# Tuning a minibinder against a DUF190 protein

The target is a DUF190 domain-containing protein from Actinomycetes: MTHHPASALRVMILLSENDTWHHKPLYSEVVHRARAAGLAGASVFRGIEGFGASALVHTSRILSLSEDLPIVVVIVDSESKVRAFLPELDEILSDAVVLVDPVEFIRYQTEPHR

The starting binder has 76 residues: GLSVEVPVAGYVSEKDKEKIAEKGLAFLKTGDATRRAAAKLAIDLIKKFGLKEVNIFVVDHPDGSQTLFLILFANN

Predicted complex (target, then binder):
Amino acid sequence: MTHHPASALRVMILLSENDTWHHKPLYSEVVHRARAAGLAGASVFRGIEGFGASALVHTSRILSLSEDLPIVVVIVDSESKVRAFLPELDEILSDAVVLVDPVEFIRYQTEPHR
Amino acid sequence: GLSVEVPVAGYVSEKDKEKIAEKGLAFLKTGDATRRAAAKLAIDLIKKFGLKEVNIFVVDHPDGSQTLFLILFANN
Repeated sequence: MTHHPASALRVMILLSENDTWHHKPLYSEVVHRARAAGLAGASVFRGIEGFGASALVHTSRILSLSEDLPIVVVIVDSESKVRAFLPELDEILSDAVVLVDPVEFIRYQTEPHR
Repeated sequence: GLSVEVPVAGYVSEKDKEKIAEKGLAFLKTGDATRRAAAKLAIDLIKKFGLKEVNIFVVDHPDGSQTLFLILFANN
């Protein structure tokens, strides 16, 4: 018996919660466009903290909690759908980092018993 | 169960990623996922490994397990 799992890509779109597009949250616009493009789904996660080296240069020993938490939008879909979708974000993403990793995609389905 | 993922924008050696994951797991085991504790972890990682930025996510799963994501931005 042979089992060939479907290959897919996991996309992590790295944003900040206060990033906007036309006065609305940028992460919401990313989700909207993913839905319009027919992707299987998009999940939004808010980080508990984000810290950059430049903040260390401007702050001494006292930690200054950021008001602008990191957001990651995670999309998992076929390589073809992902690669077709990413250029659609060119209009709304600037200086954003997108991480793309291969993953195994397994879908469990409920089937009636005979 | 507790797990750590270390996604990287840029380059970090596998040896350094293993060390960073160990620090992440230790952080997660403390059970203290406050913003201040997370900030101290991020600062430590930036200084020790020469990183540009670190973003920290904790995902709580329905079965009570947790996954920590340490997203690293390398200077190169």

The site consists mainly of β-strands. The binder's second strand forms backbone hydrogen bonds along the target from Ile48 to Ala53, while its second helix lies over target Ile48, Glu49, Phe51 and Leu56. Binder strands also cover a largely hydrophobic target surface that includes Met12, Leu14, Phe45, Val72 and Val97.

All structures, and all verdicts on whether a swap helps binding, come from computation rather than measurement. Each step changes one binder residue in the parent sequence, meaning the best design so far.

## Step 1: Position 73

Phenylalanine 73 to isoleucine replaces a third-strand ring that rests on target Leu14 and Val97. Predicted affinity rises, and the swap is kept.

Ile73 retains only Val97, but its neighbours adjust. Binder Asn55 and Phe57 pick up target Leu14, binder Ile71 moves from Leu14 to Val72, and binder Glu53 leaves target Phe51. The smaller, β-branched side chain may let the strands settle more comfortably.

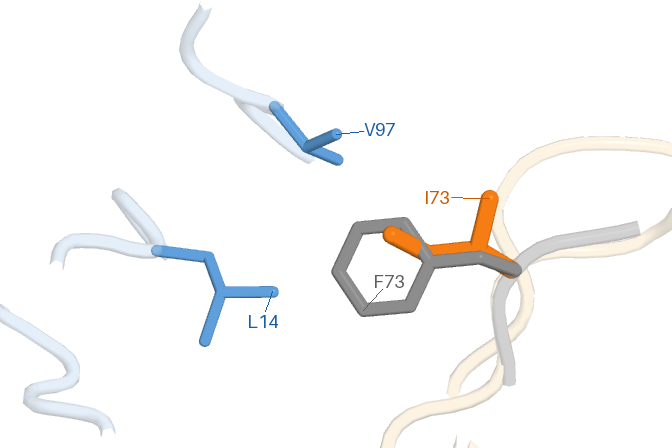
Phenylalanine 73 to isoleucine near target Leu14 and Val97, with the old side chain gray, the new one orange and target residues blue. Here and below, any dashes link polar atoms that lie close in one sampled model; the text goes by what most predictions agree on, which may be fewer bonds.

## Step 2: Position 59

Valine 59 to tryptophan enlarges a second-strand residue touching target Phe45. Predicted affinity holds steady, so valine stays. The indole also reaches target Met12 and Val74, but these extra contacts bring no evident benefit.

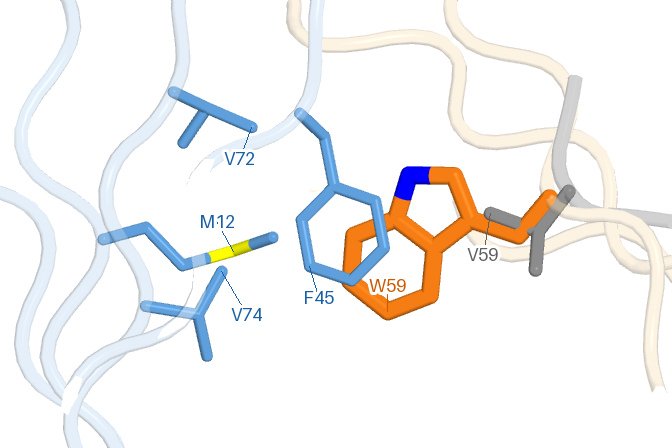
Valine 59 to tryptophan near target Met12, Phe45, Val72 and Val74.

## Step 3: Position 58

Valine 58 to isoleucine adds a carbon to a strand residue lying against target Ile48. The swap is expected to leave affinity about the same and is not kept. Isoleucine makes the same contact, suggesting that either branched side chain serves.

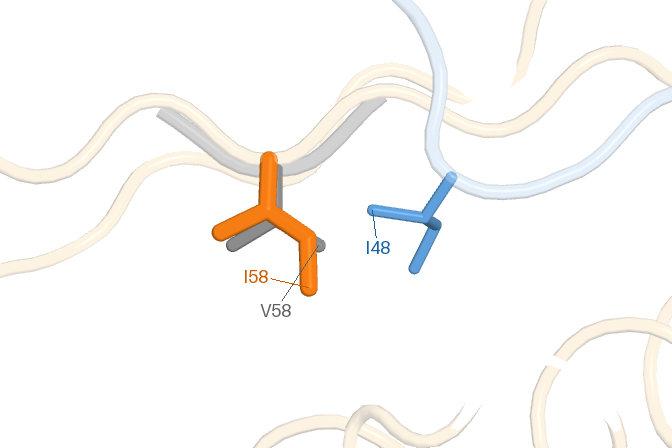
Valine 58 to isoleucine beside target Ile48.

## Step 4: Position 5

Glutamate 5 to tyrosine changes the first-strand residue that forms a salt bridge with target Arg10. Predicted affinity falls sharply, and glutamate stays. The variant cannot be placed reliably on the target. Tyrosine lacks the negative charge, so loss of the ion pair is a plausible cause.

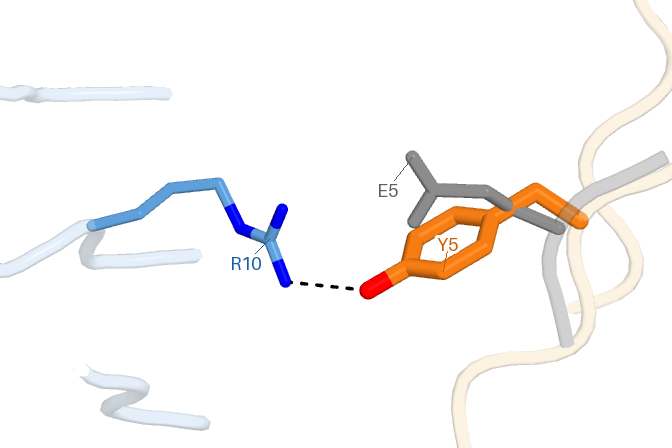
Glutamate 5 to tyrosine, with target Arg10.

## Step 5: Position 35

Arginine 35 to histidine alters a second-helix residue that pairs with target Glu49 and hydrogen-bonds to the backbone of target Ser66. This is expected to reduce affinity, so the parent sequence stands.

Histidine instead bonds to the target backbone at Ile48 and touches Ile48 and Leu69. Shorter and mostly neutral, it probably cannot make up for the salt bridge.

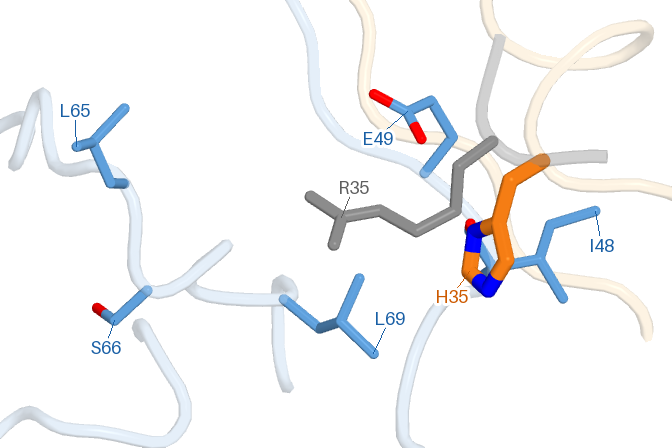
Arginine 35 to histidine near target Ile48, Glu49, Ser66 and Leu69.

## Step 6: Position 56

Isoleucine 56 to arginine affects a second-strand residue that leans on target Ile48 and shares backbone hydrogen bonds with Ile48 and Glu49. Predicted affinity falls steeply, and the swap is dropped. No dependable binding arrangement emerges. Burying a long, charged side chain here may disrupt the strand pairing.

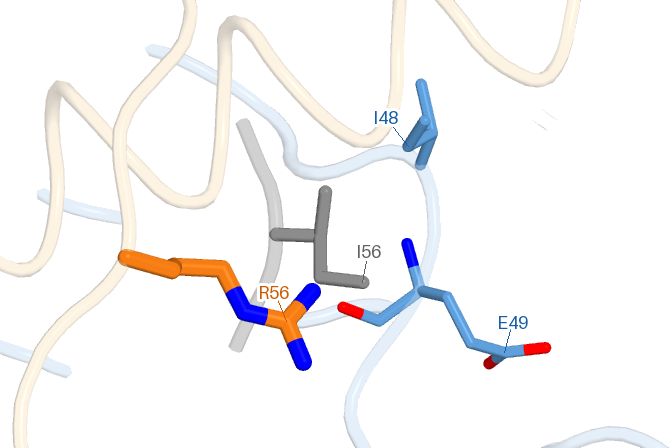
Isoleucine 56 to arginine, laid onto the earlier design's pose beside target Ile48 and Glu49.

## Step 7: Position 39

Alanine 39 to arginine lengthens a second-helix residue in contact with target Glu49. The swap is expected to enhance affinity and enters the parent sequence.

Arg39 forms a salt bridge with Glu49 and lies against target Phe51. Binder Arg35 also gains packing with Glu49 and a salt bridge to target Glu67. Added positive charge seems to suit this acidic patch.

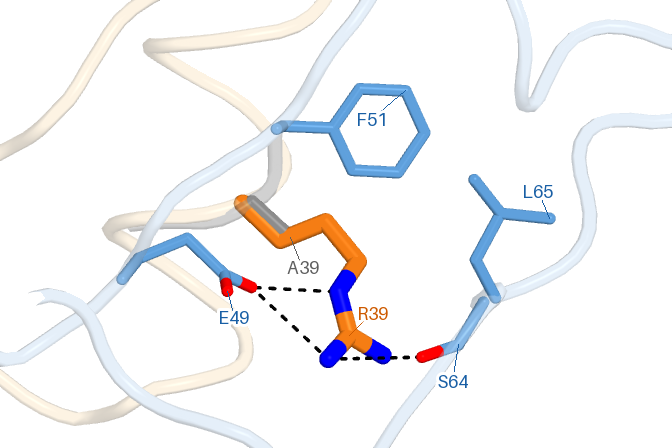
Alanine 39 to arginine near target Glu49, Phe51, Ser64 and Leu65.

## Step 8: Position 51

Leucine 51 to methionine changes a binder loop residue that only grazes target Ala53. Predicted affinity is essentially unchanged, and leucine remains. Methionine makes equally little contact, which probably explains the indifference.

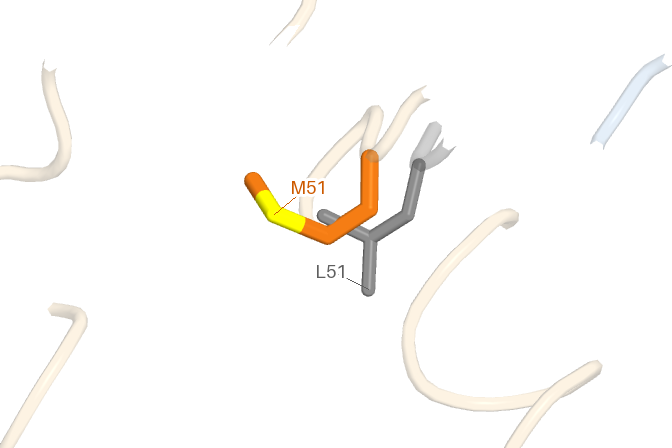
Leucine 51 to methionine, with no target residue close enough to draw.

## Step 9: Position 38

Alanine 38 to histidine puts a ring where the second helix meets target Ile48 and Glu49. Predicted affinity falls, so alanine is retained.

His38 touches Ile48 alone, and binder Phe27 and Ile56 lose their packing against that residue. The ring probably crowds this cluster, at a cost that new contacts from binder Ala9 and Ile71 to target Leu99 do not repay.

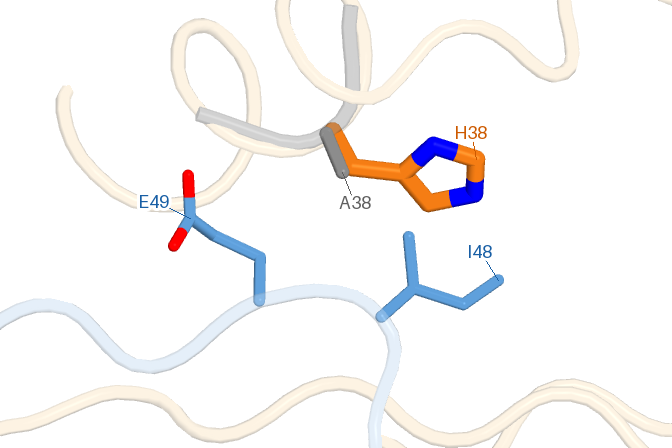
Alanine 38 to histidine beside target Ile48 and Glu49.

## Step 10: Position 53

Glutamate 53 to serine shortens a second-strand residue resting on target Gly52. A large fall in predicted affinity follows, and the swap is discarded.

Serine only brushes target Phe51 and Gly52, while binder Arg35 loses target Leu69. Glutamate's reach or charge may matter, although it had no salt bridge to lose.

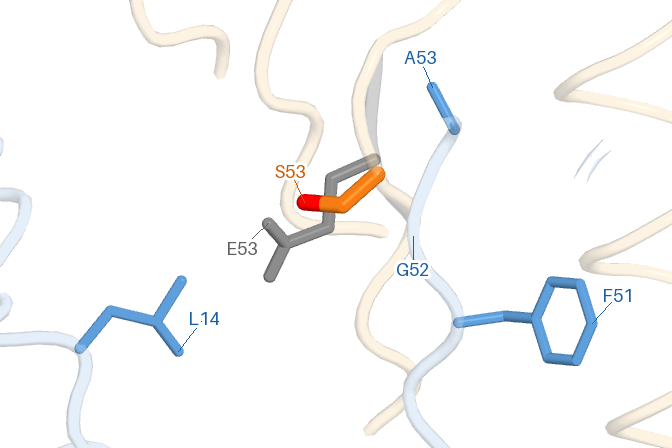
Glutamate 53 to serine near target Leu14, Phe51, Gly52 and Ala53.

## Step 11: Position 53

Glutamate 53 to alanine leaves a methyl group at the same contact with target Gly52. This is expected to reduce affinity greatly, so glutamate stays.

Alanine scarcely reaches target residues 51 to 53. Binder Ile46 loses target Gly52 and Ala53, though binder Ala9 and Ile71 gain target Leu99. Both short, neutral replacements may loosen this end of the strand, but the contacts do not fully explain such large effects.

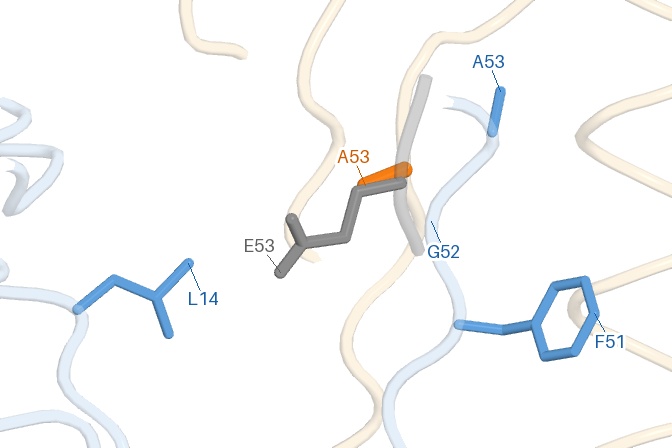
Glutamate 53 to alanine near target Leu14, Phe51, Gly52 and Ala53.

## Step 12: Position 9

Alanine 9 to tyrosine enlarges a loop residue just within reach of target Val97 and Leu99. Predicted affinity falls markedly, leaving the parent sequence unchanged.

Tyrosine does settle against both residues, but binder Arg35 loses its salt bridge to target Glu67. Accommodating the ring may shift the binder at the expense of contacts elsewhere.

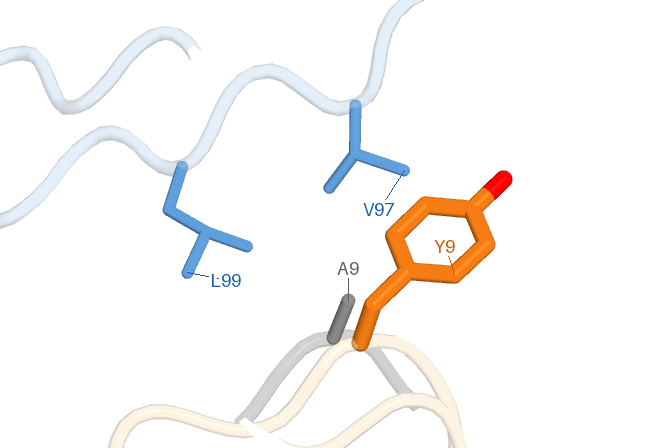
Alanine 9 to tyrosine beside target Val97 and Leu99.

## Step 13: Position 39

Arginine 39 to aspartate reverses the charge that pairs with target Glu49, beside target Phe51. The swap is expected to reduce affinity severely and is set aside.

Aspartate still touches Phe51 but probably repels nearby Glu49. Binder Phe27 loses target Ile48, and binder Arg35 loses its packing with Glu49 and its bridge to Glu67.

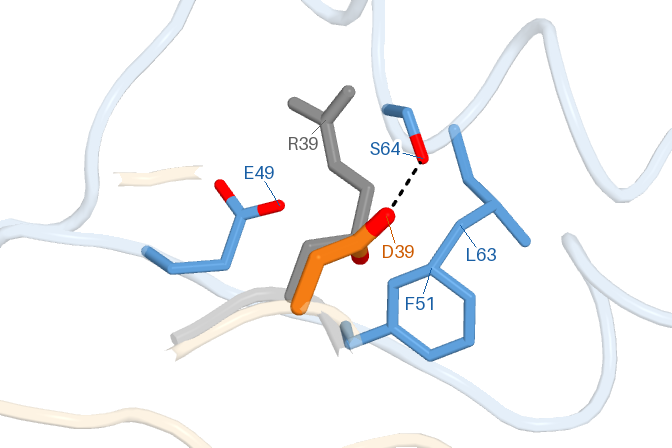
Arginine 39 to aspartate near target Glu49, Phe51, Leu63 and Ser64.

## Step 14: Position 39

Arginine 39 to glutamate places a longer acid at the same contact with target Glu49 and Phe51. Predicted affinity falls far below that of the parent sequence, which is retained.

The Phe51 contact survives, but like charges again sit together, and binder Arg35 loses its bridge to target Glu67. Extra length apparently cannot offset the repulsion.

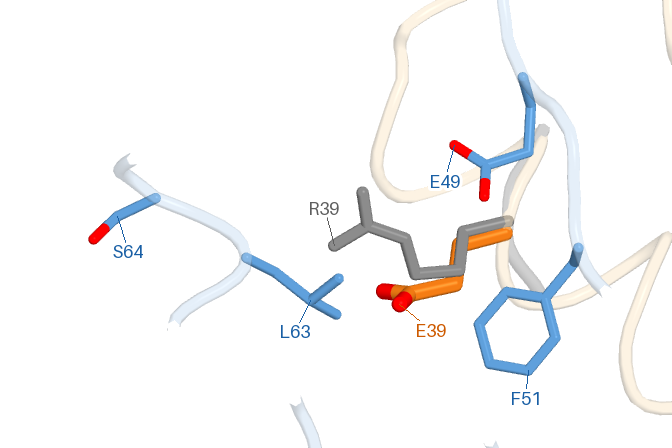
Arginine 39 to glutamate near target Glu49, Phe51, Leu63 and Ser64.

## Step 15: Position 39

Arginine 39 to tyrosine offers a neutral ring to arginine's partners, target Glu49 and Phe51. Predicted affinity falls sharply, and arginine stays.

Tyrosine touches both, plus target Leu63 and Leu65, but forms no salt bridge. Binder Arg35 loses its Glu49 packing and Glu67 bridge, and binder Ile46 loses target Gly52. Together, the variants suggest that positive charge matters more here than bulk.

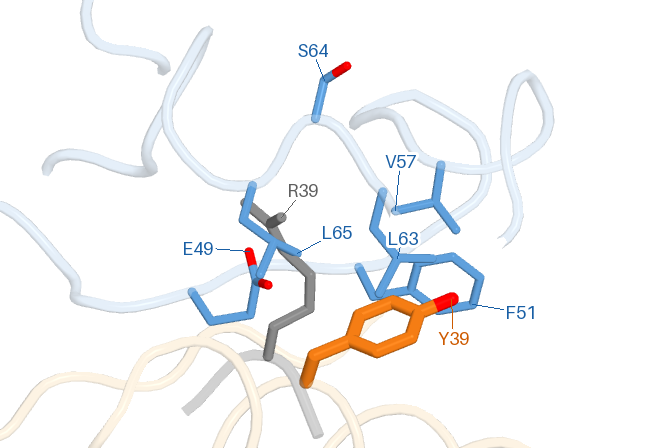
Arginine 39 to tyrosine near target Glu49, Phe51, Leu63 and Leu65.

## Step 16: Position 33

Alanine 33 to phenylalanine enlarges a loop residue that skims target Ile48. Predicted affinity rises, and the swap is carried forward. The ring also makes only marginal contact with Ile48, and binder Val58 loses its own contact there, so the interface offers no clear explanation.

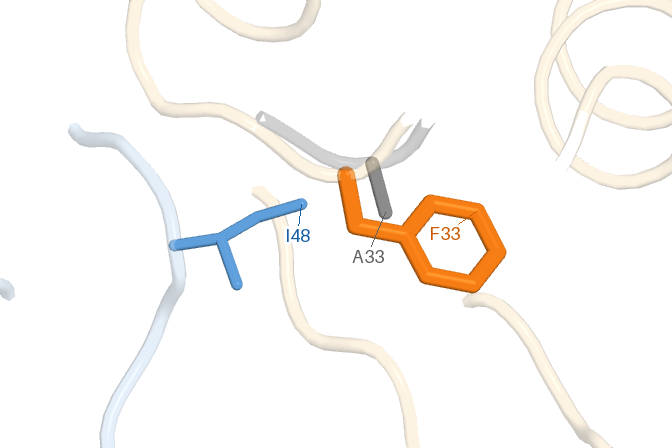
Alanine 33 to phenylalanine near target Ile48.

## Step 17: Position 27

Phenylalanine 27 to isoleucine replaces a first-helix ring lying against target Ile48. It is expected to reduce affinity greatly, so phenylalanine remains.

Ile27 makes no consistent target contact. Binder Phe33 now meets Ile48, but binder Arg35 loses its packing with target Glu49 and Leu69 and its hydrogen bond to the Glu67 backbone. Isoleucine probably lacks the reach to support this region.

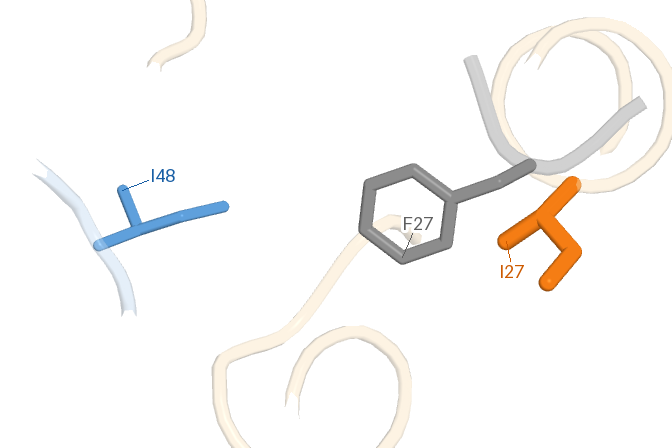
Phenylalanine 27 to isoleucine near target Ile48.

## The resulting design

The best design combines phenylalanine 73 to isoleucine, alanine 39 to arginine and alanine 33 to phenylalanine. Its predicted affinity is far above that of the starting binder, and its interface is modelled with confidence.

Its sequence is: GLSVEVPVAGYVSEKDKEKIAEKGLAFLKTGDFTRRAARKLAIDLIKKFGLKEVNIFVVDHPDGSQTLFLILIANN

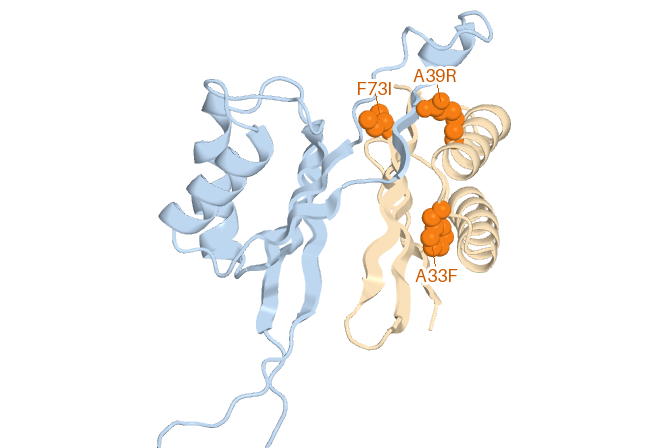
The final complex, with the target pale blue, the binder pale orange and the changed side chains as orange spheres.

## What this target wants from a binder

The predictions favor a paired strand flanked by hydrophobic packing. Binder Lys52, Val54 and Ile56 supply the backbone hydrogen bonds. Binder Phe57 spreads across the target's sheet, while Ile43 and Ile46 cover target Phe51, though none of these three was varied. Around target Ile48, the preferred binder residues are aromatic Phe27, small Ala38 and hydrophobic Ile56.

The predictions also favor complementary charges: binder Arg35 and Arg39 against target Glu49, and binder Glu5 against target Arg10. On the binder's third strand, isoleucine outperforms phenylalanine at 73. Binder Glu53 and Phe33 are preferred for less obvious reasons.

The swaps to avoid, by these predictions, introduce acids at 39, neutral rings in place of salt bridges, arginine at 56, large rings at 9 or 38, or shorter side chains at 27 or 53. The hydrophobic alternatives at 51, 58 and 59 make little difference. A side chain that touches more of the target does not necessarily raise predicted affinity, so each swap should be judged across the whole interface.